# A nanobody against a DUF7668 domain from Asticcacaulis endophyticus

The target is a DUF7668 domain-containing protein from Asticcacaulis endophyticus, possibly just one domain of it. The binder is a 119-residue nanobody, and both chains are numbered sequentially, without an antibody numbering scheme.

Target: MPLVWKGIFVEIVSRFISGDYALSSRPVGVCEITPDRAEFIAAQIASYGDDLIELSDETWSRSVYVWMDGYWEVIIDLCMKDQGVSDLALLAKIYEGEDEKFIFKVESVYVP

Starting nanobody: EVQLLESGGGLVQPGGSLRLSCAASGRLSDFLFVAWFRQAPGKERELVSEIIVRVFRDYADSVKGRFTISRDNSKNTLYLQMNSLKPEDTAVYYCNARGRRGGLVANYWGQGTLVTVSS

The target's site is largely a face of strands, where Val64, Val66, Ile75, Leu91 and Tyr110 lie among the charged Glu73, Lys93 and Glu107. A helix contributes Asp36, Arg37 and Phe40, and a loop adds Met68 through Tyr71.

All structures and binding changes here are computed, with nothing measured. Each design modifies the best nanobody so far, called the reference.

## CDR3 and the strand face

V105L lengthens a CDR3 side chain that rests on the target's Val64. Predicted binding is improved, and this design becomes the reference. Leucine lies against the target's Val66 and Glu73, so its extra reach probably lets it cover the strands better.

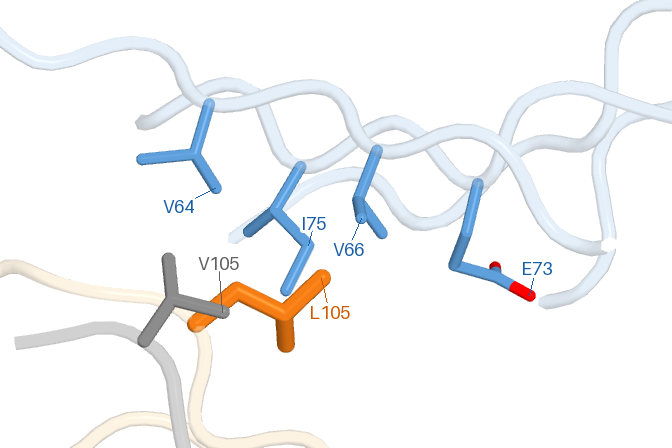
V105L near the target's Val64, Val66, Glu73 and Ile75, with the old side chain gray, the new one orange and target residues blue. Only one of the repeated predictions is pictured each time, with dashes for its possible hydrogen bonds; the description keeps to bonds found in a majority of the models.

## CDR2 between helix and strands

E50I and V53L alter CDR2 together. Glu50 forms a salt bridge with the target's Lys93, close to the acidic Glu73 and Glu107, while Val53 sits against the target's Phe40, Ser108 and Tyr110. The design is a far poorer predicted binder and is dropped. It yields no reliable pose; losing the salt bridge or crowding position 53 could each be responsible.

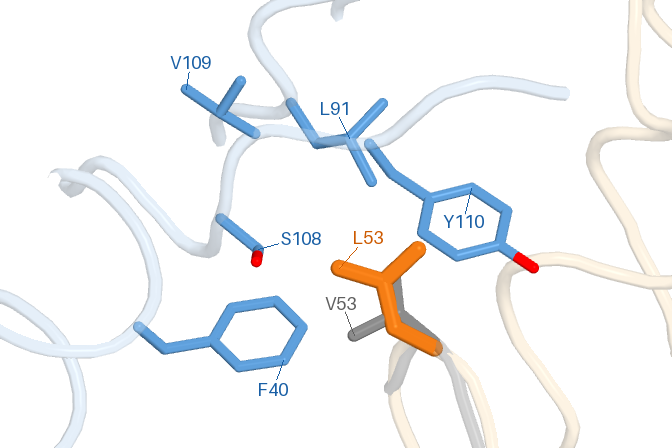
V53L, laid onto the earlier design's pose, with the target's Phe40, Ser108 and Tyr110.

V55R puts a long, charged side chain in place of a CDR2 valine that touches the target's Phe40. Predicted binding is essentially unchanged, so the reference stays. Arginine also meets Phe40, presumably using its hydrocarbon stem much as valine uses its methyl groups.

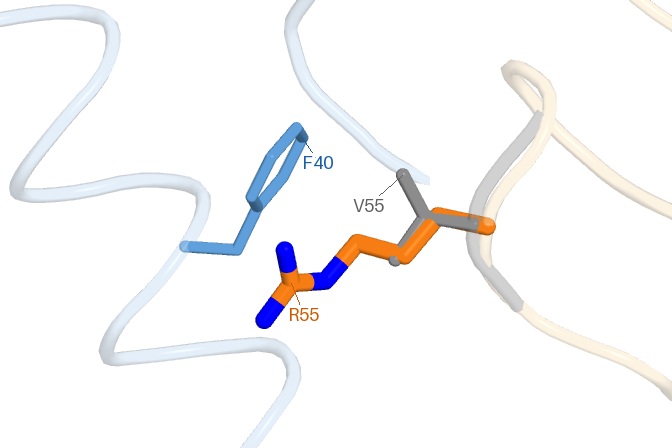
V55R beside the target's Phe40.

V55A shortens the same valine next to the target's Phe40. This design scores far below the reference and is discarded. Alanine keeps no consistent contact with the target. Given that arginine is tolerated, the position seems to need some bulk more than a particular shape.

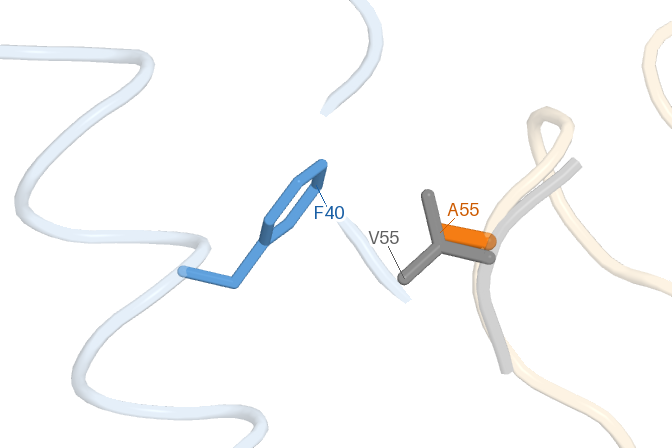
V55A and the target's Phe40.

## CDR1 near the target's Leu91 and Tyr110

L32A trims a CDR1 leucine lying against the target's Leu91 and Tyr110. The result is a better predicted binder and the new reference. Alanine still touches both residues, while the binder's Asp58 gains a salt bridge to the target's Lys105 and its Arg98 settles against the target's Glu73. Leucine may have been too bulky to let the surfaces seat well.

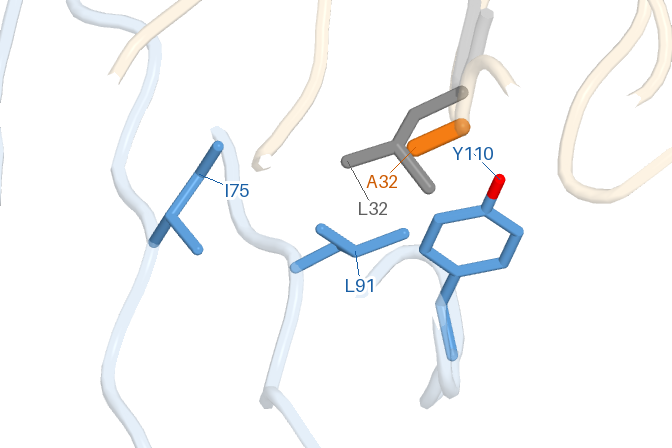
L32A with the target's Ile75, Leu91 and Tyr110.

F31W and F33L change the flanking CDR1 aromatics. Phe31 only grazes the target's Tyr110, whereas Phe33 covers its Glu73, Leu91 and Glu107. The design scores about level with the reference and is not kept. Trp31 finds no lasting contact, and Leu33 retains Glu73 and Leu91. A ring at 33 therefore looks dispensable, though the paired substitutions could mask each other.

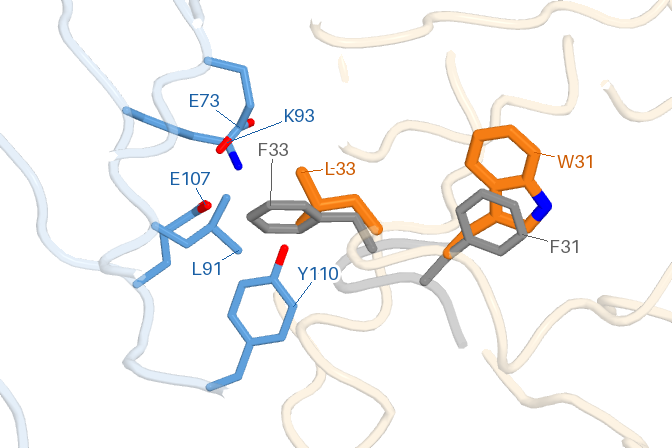
F31W and F33L near the target's Glu73, Leu91, Glu107 and Tyr110.

S29A removes the hydroxyl from a CDR1 serine with no regular target contact. Predicted binding hardly moves, and serine stays. Alanine makes no steady contact either, as suits a position outside the interface.

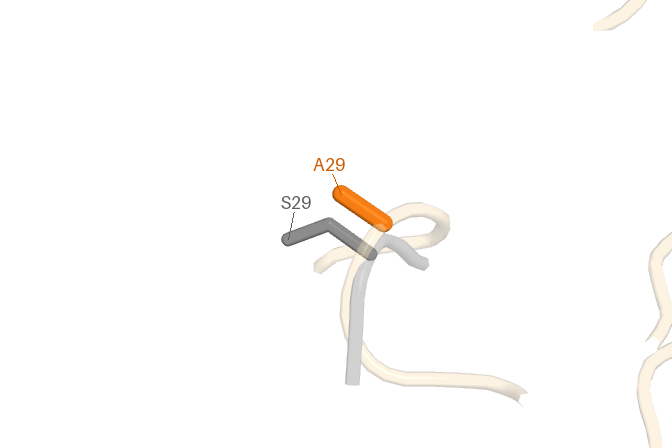
S29A, with no target residue near enough to draw.

## CDR2 around the target's Phe40

V53T swaps a methyl for a hydroxyl on the valine that nestles against the target's Phe40, Ser108 and Tyr110. Predicted binding is sharply reduced, so valine remains. Threonine hydrogen-bonds to Ser108 and still touches Tyr110, but loses Phe40; the binder's Arg100 also gives up its polar links to the target. Since the two side chains have nearly the same shape, the likely lesson is that the new hydrogen bond cannot repay the lost nonpolar packing.

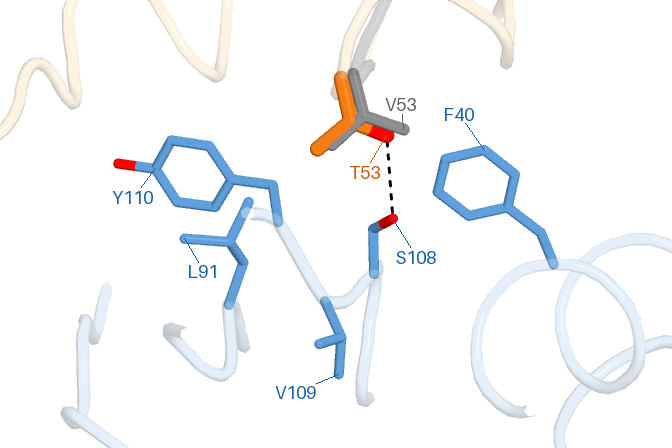
V53T among the target's Phe40, Ser108 and Tyr110.

F56L replaces a CDR2 ring that spans Asp36, Arg37 and Phe40 on the target's helix. The design is a much poorer predicted binder and is set aside. Leucine keeps Arg37 and Phe40 but no longer reaches Asp36. A broad, flat ring probably covers this helix in a way that a smaller, branched side chain cannot.

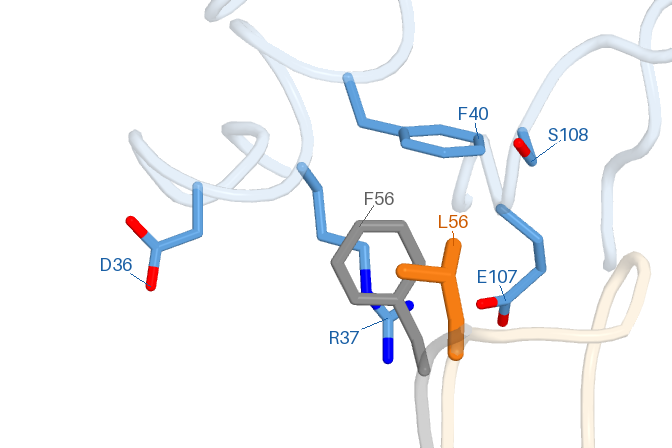
F56L against the target's Asp36, Arg37 and Phe40.

## CDR2 and CDR3 across the site

R57I and R100P remove two arginines. Arg57 in CDR2 just brushes the target's Arg37. Arg100 in CDR3 hydrogen-bonds to the backbone of the target's Arg62, forms a salt bridge with Asp77, and lies along Ile75 and Pro112. The design scores above the reference in predicted binding, and both substitutions are carried forward.

Ile57 makes a backbone hydrogen bond to the target's Arg37, and Pro100 sits on the target's Ile75, Leu91 and Tyr110. Proline may stiffen the loop while covering a nonpolar patch, and isoleucine removes a positive charge near Arg37. Neither is tested alone, so the credit belongs to the pair.

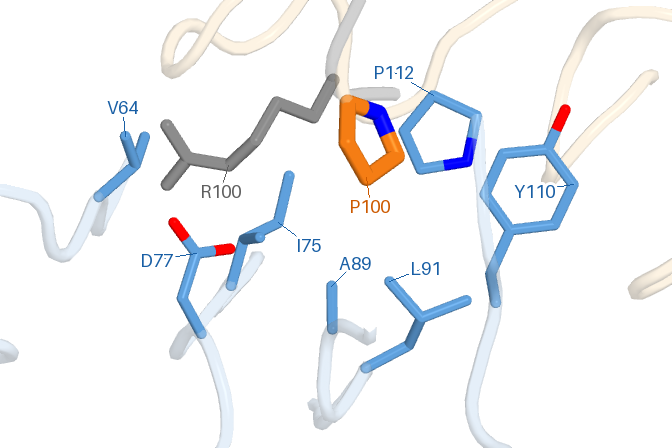
R100P with the target's Ile75, Asp77, Leu91, Tyr110 and Pro112.

F56Q puts a polar amide in place of the ring lying over the target's Asp36, Arg37 and Phe40. Predicted binding falls steeply, and phenylalanine is retained. Glutamine touches Phe40 and hydrogen-bonds to the target's Ser108, but lets go of Asp36 and Arg37. As with leucine, reduced coverage of the helix is the likely cost.

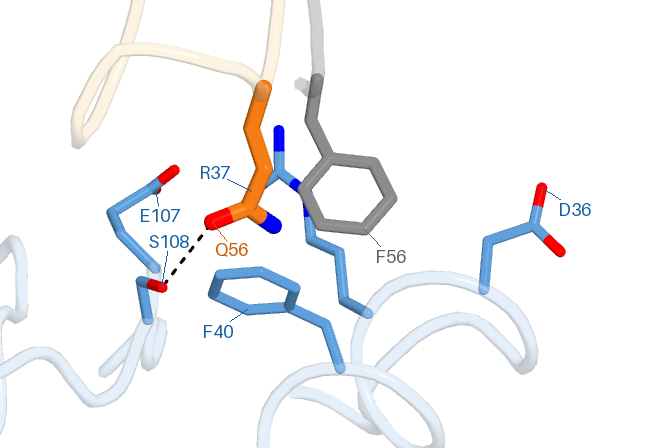
F56Q near the target's Asp36, Arg37, Phe40 and Ser108.

G99M and R101F add hydrophobic side chains on either side of the binder's Pro100. Gly99 has only a glancing contact with the target's Ile75, as does Arg101 with its Pro112. Predicted binding is about the same, and the reference stands. Met99 reaches the target's Tyr110 and Phe101 finds no stable partner, while Pro100 loses the target's Leu91. The gains and losses may simply cancel.

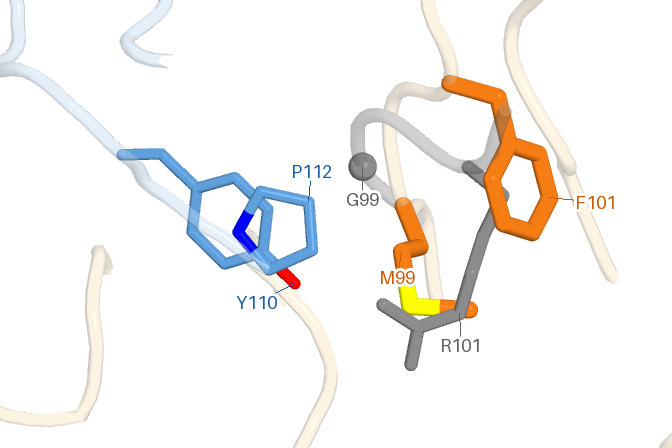
G99M and R101F by the target's Tyr110 and Pro112.

I52A and L105E affect separate loops. Ile52 in CDR2 leans on the target's Glu107, and Leu105 in CDR3 now covers the target's Val64, Val66 and Ile75. The design scores far below the reference and is not adopted. The nanobody shifts on the target, Ala52 scarcely reaches the target's Leu91, and Glu105 has no steady contact. Both lost bulk at 52 and a charge facing a nonpolar patch are plausible causes, and this design cannot separate them.

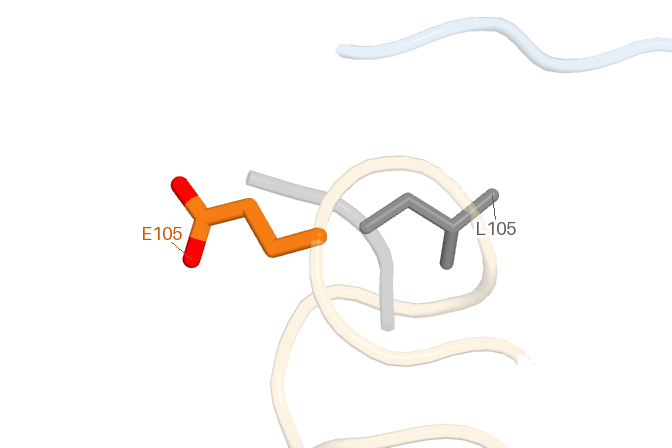
L105E, with the old binder laid onto the new pose and no target residue close enough to draw.

R101K keeps the positive charge on a CDR3 residue that only skims the target's Pro112. Predicted binding is effectively unchanged, and arginine stays. Lysine holds no regular contact, much like phenylalanine before it, which suggests this side chain contributes little.

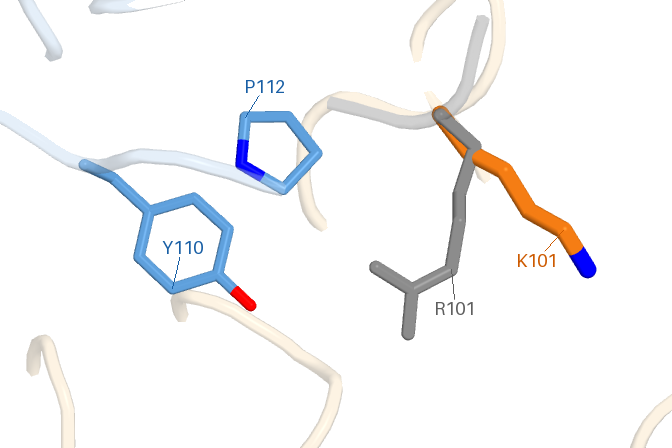
R101K near the target's Tyr110 and Pro112.

## The strands around the target's Glu73

F33I substitutes a branched side chain for the CDR1 ring over the target's Glu73, Leu91 and Glu107. The design scores on a par with the reference, which is kept. Isoleucine holds only Leu91, while the binder's Arg98 gains a salt bridge to the target's Glu107, perhaps compensating. The binder's Val55 also slips off the target's Phe40, so that contact alone may not explain the predicted cost of V55A.

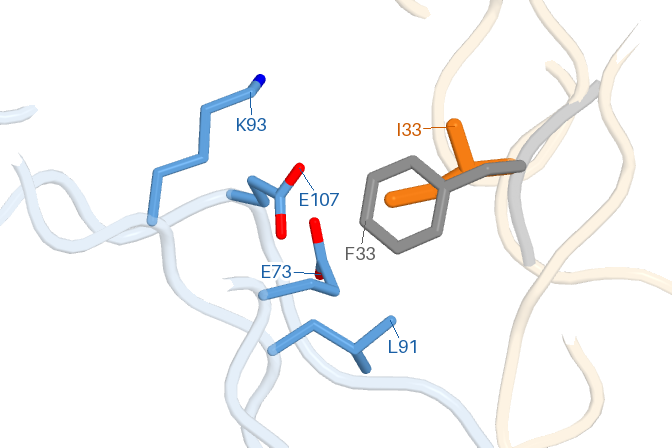
F33I with the target's Glu73, Leu91, Lys93 and Glu107.

L105D places a short acid where leucine covers the target's Val64, Val66 and Ile75. Predicted binding is reduced, so leucine remains. Aspartate touches only Val64. A carboxylate is costly to strip of water against nonpolar residues, and the target's Glu73 is nearby. That reading also fits the glutamate design and the gain from valine to leucine.

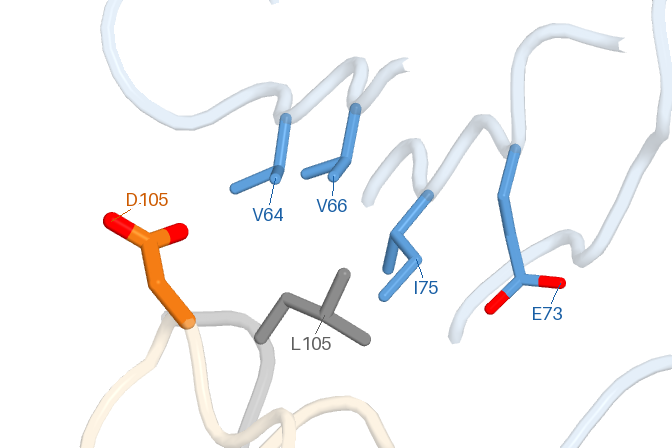
L105D beside the target's Val64, Val66, Glu73 and Ile75.

R54Y and R98K again replace two arginines. Arg54 in CDR2 has no persistent contact in the reference. Arg98 in CDR3 lies against the target's Met68 and Glu73, with a salt bridge to Glu73 and a hydrogen bond to Tyr71. This is a far poorer predicted binder, and neither substitution is kept.

Tyr54 makes no steady contact, and Lys98 preserves the Met68 contact and the salt bridge but loses Tyr71. The pose shifts, and CDR1 loses contacts with the target's Tyr110 and Glu73. Arginine's broad guanidinium group may help set the pose, although an effect of Tyr54 on CDR2 cannot be excluded.

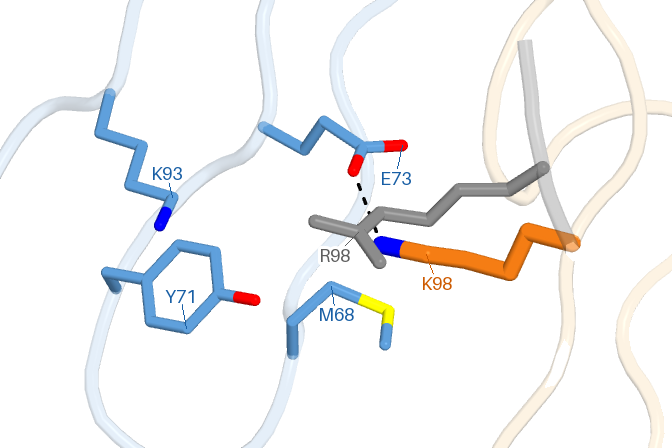
R98K among the target's Met68, Tyr71, Glu73 and Lys93.

F33V puts a small hydrophobe in place of the ring on the target's Glu73, Leu91 and Glu107. It is a poorer predicted binder, and the reference stays. Valine only grazes Leu91 and Glu107. Leucine and isoleucine both keep a firm contact with Leu91, so valine is probably just too short.

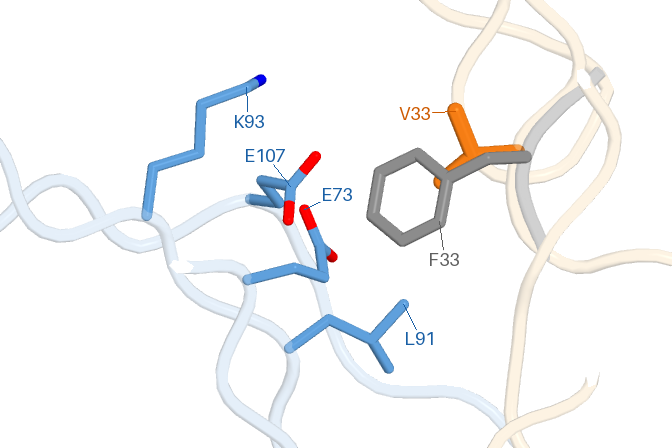
F33V near the target's Glu73, Leu91 and Glu107.

## The complex and what this target wants

The best design carries L32A, R57I, R100P and V105L. It is a far better predicted binder than the starting nanobody, and its interface is modelled with confidence.

Final nanobody: EVQLLESGGGLVQPGGSLRLSCAASGRLSDFAFVAWFRQAPGKERELVSEIIVRVFIDYADSVKGRFTISRDNSKNTLYLQMNSLKPEDTAVYYCNARGPRGGLLANYWGQGTLVTVSS

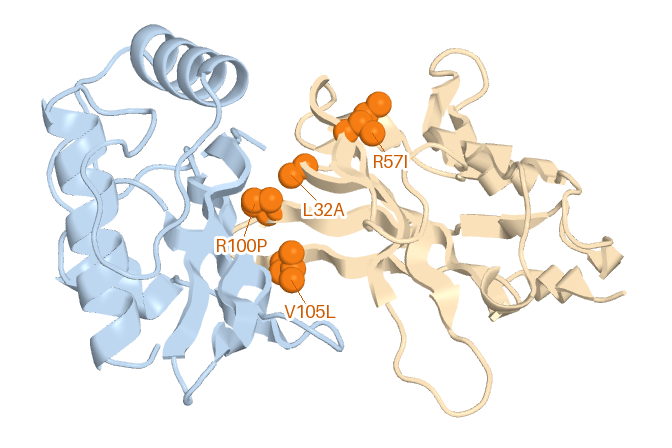
The final complex, with the target pale blue, the binder pale orange and the side chains that differ from the start as orange spheres.

Around the target's Phe40, the predictions favor nonpolar cover from CDR2: valine at 53, an aromatic ring at 56, and something larger than alanine at 55. On the strands, they favor leucine at binder position 105, a small residue at 32, and a hydrophobe larger than valine at 33. Pro100 on the target's Ile75, Leu91 and Tyr110 is favored together with Ile57.

The binder's Glu50, Ile52, Arg54 and Arg98 are prudent to keep, though each is changed only as part of a pair. Its Asp58, paired with the target's Arg37 and Lys105, and its framework contacts with the target's Met68 and Asp69 persist in the final model but are untested. Binder positions 29, 31, 99 and 101 appear tolerant of the substitutions tried.

The predictions argue against an acid at 105, against shrinking 55 or 56, and against trading packing at 53 or 56 for a hydrogen bond to the target's Ser108.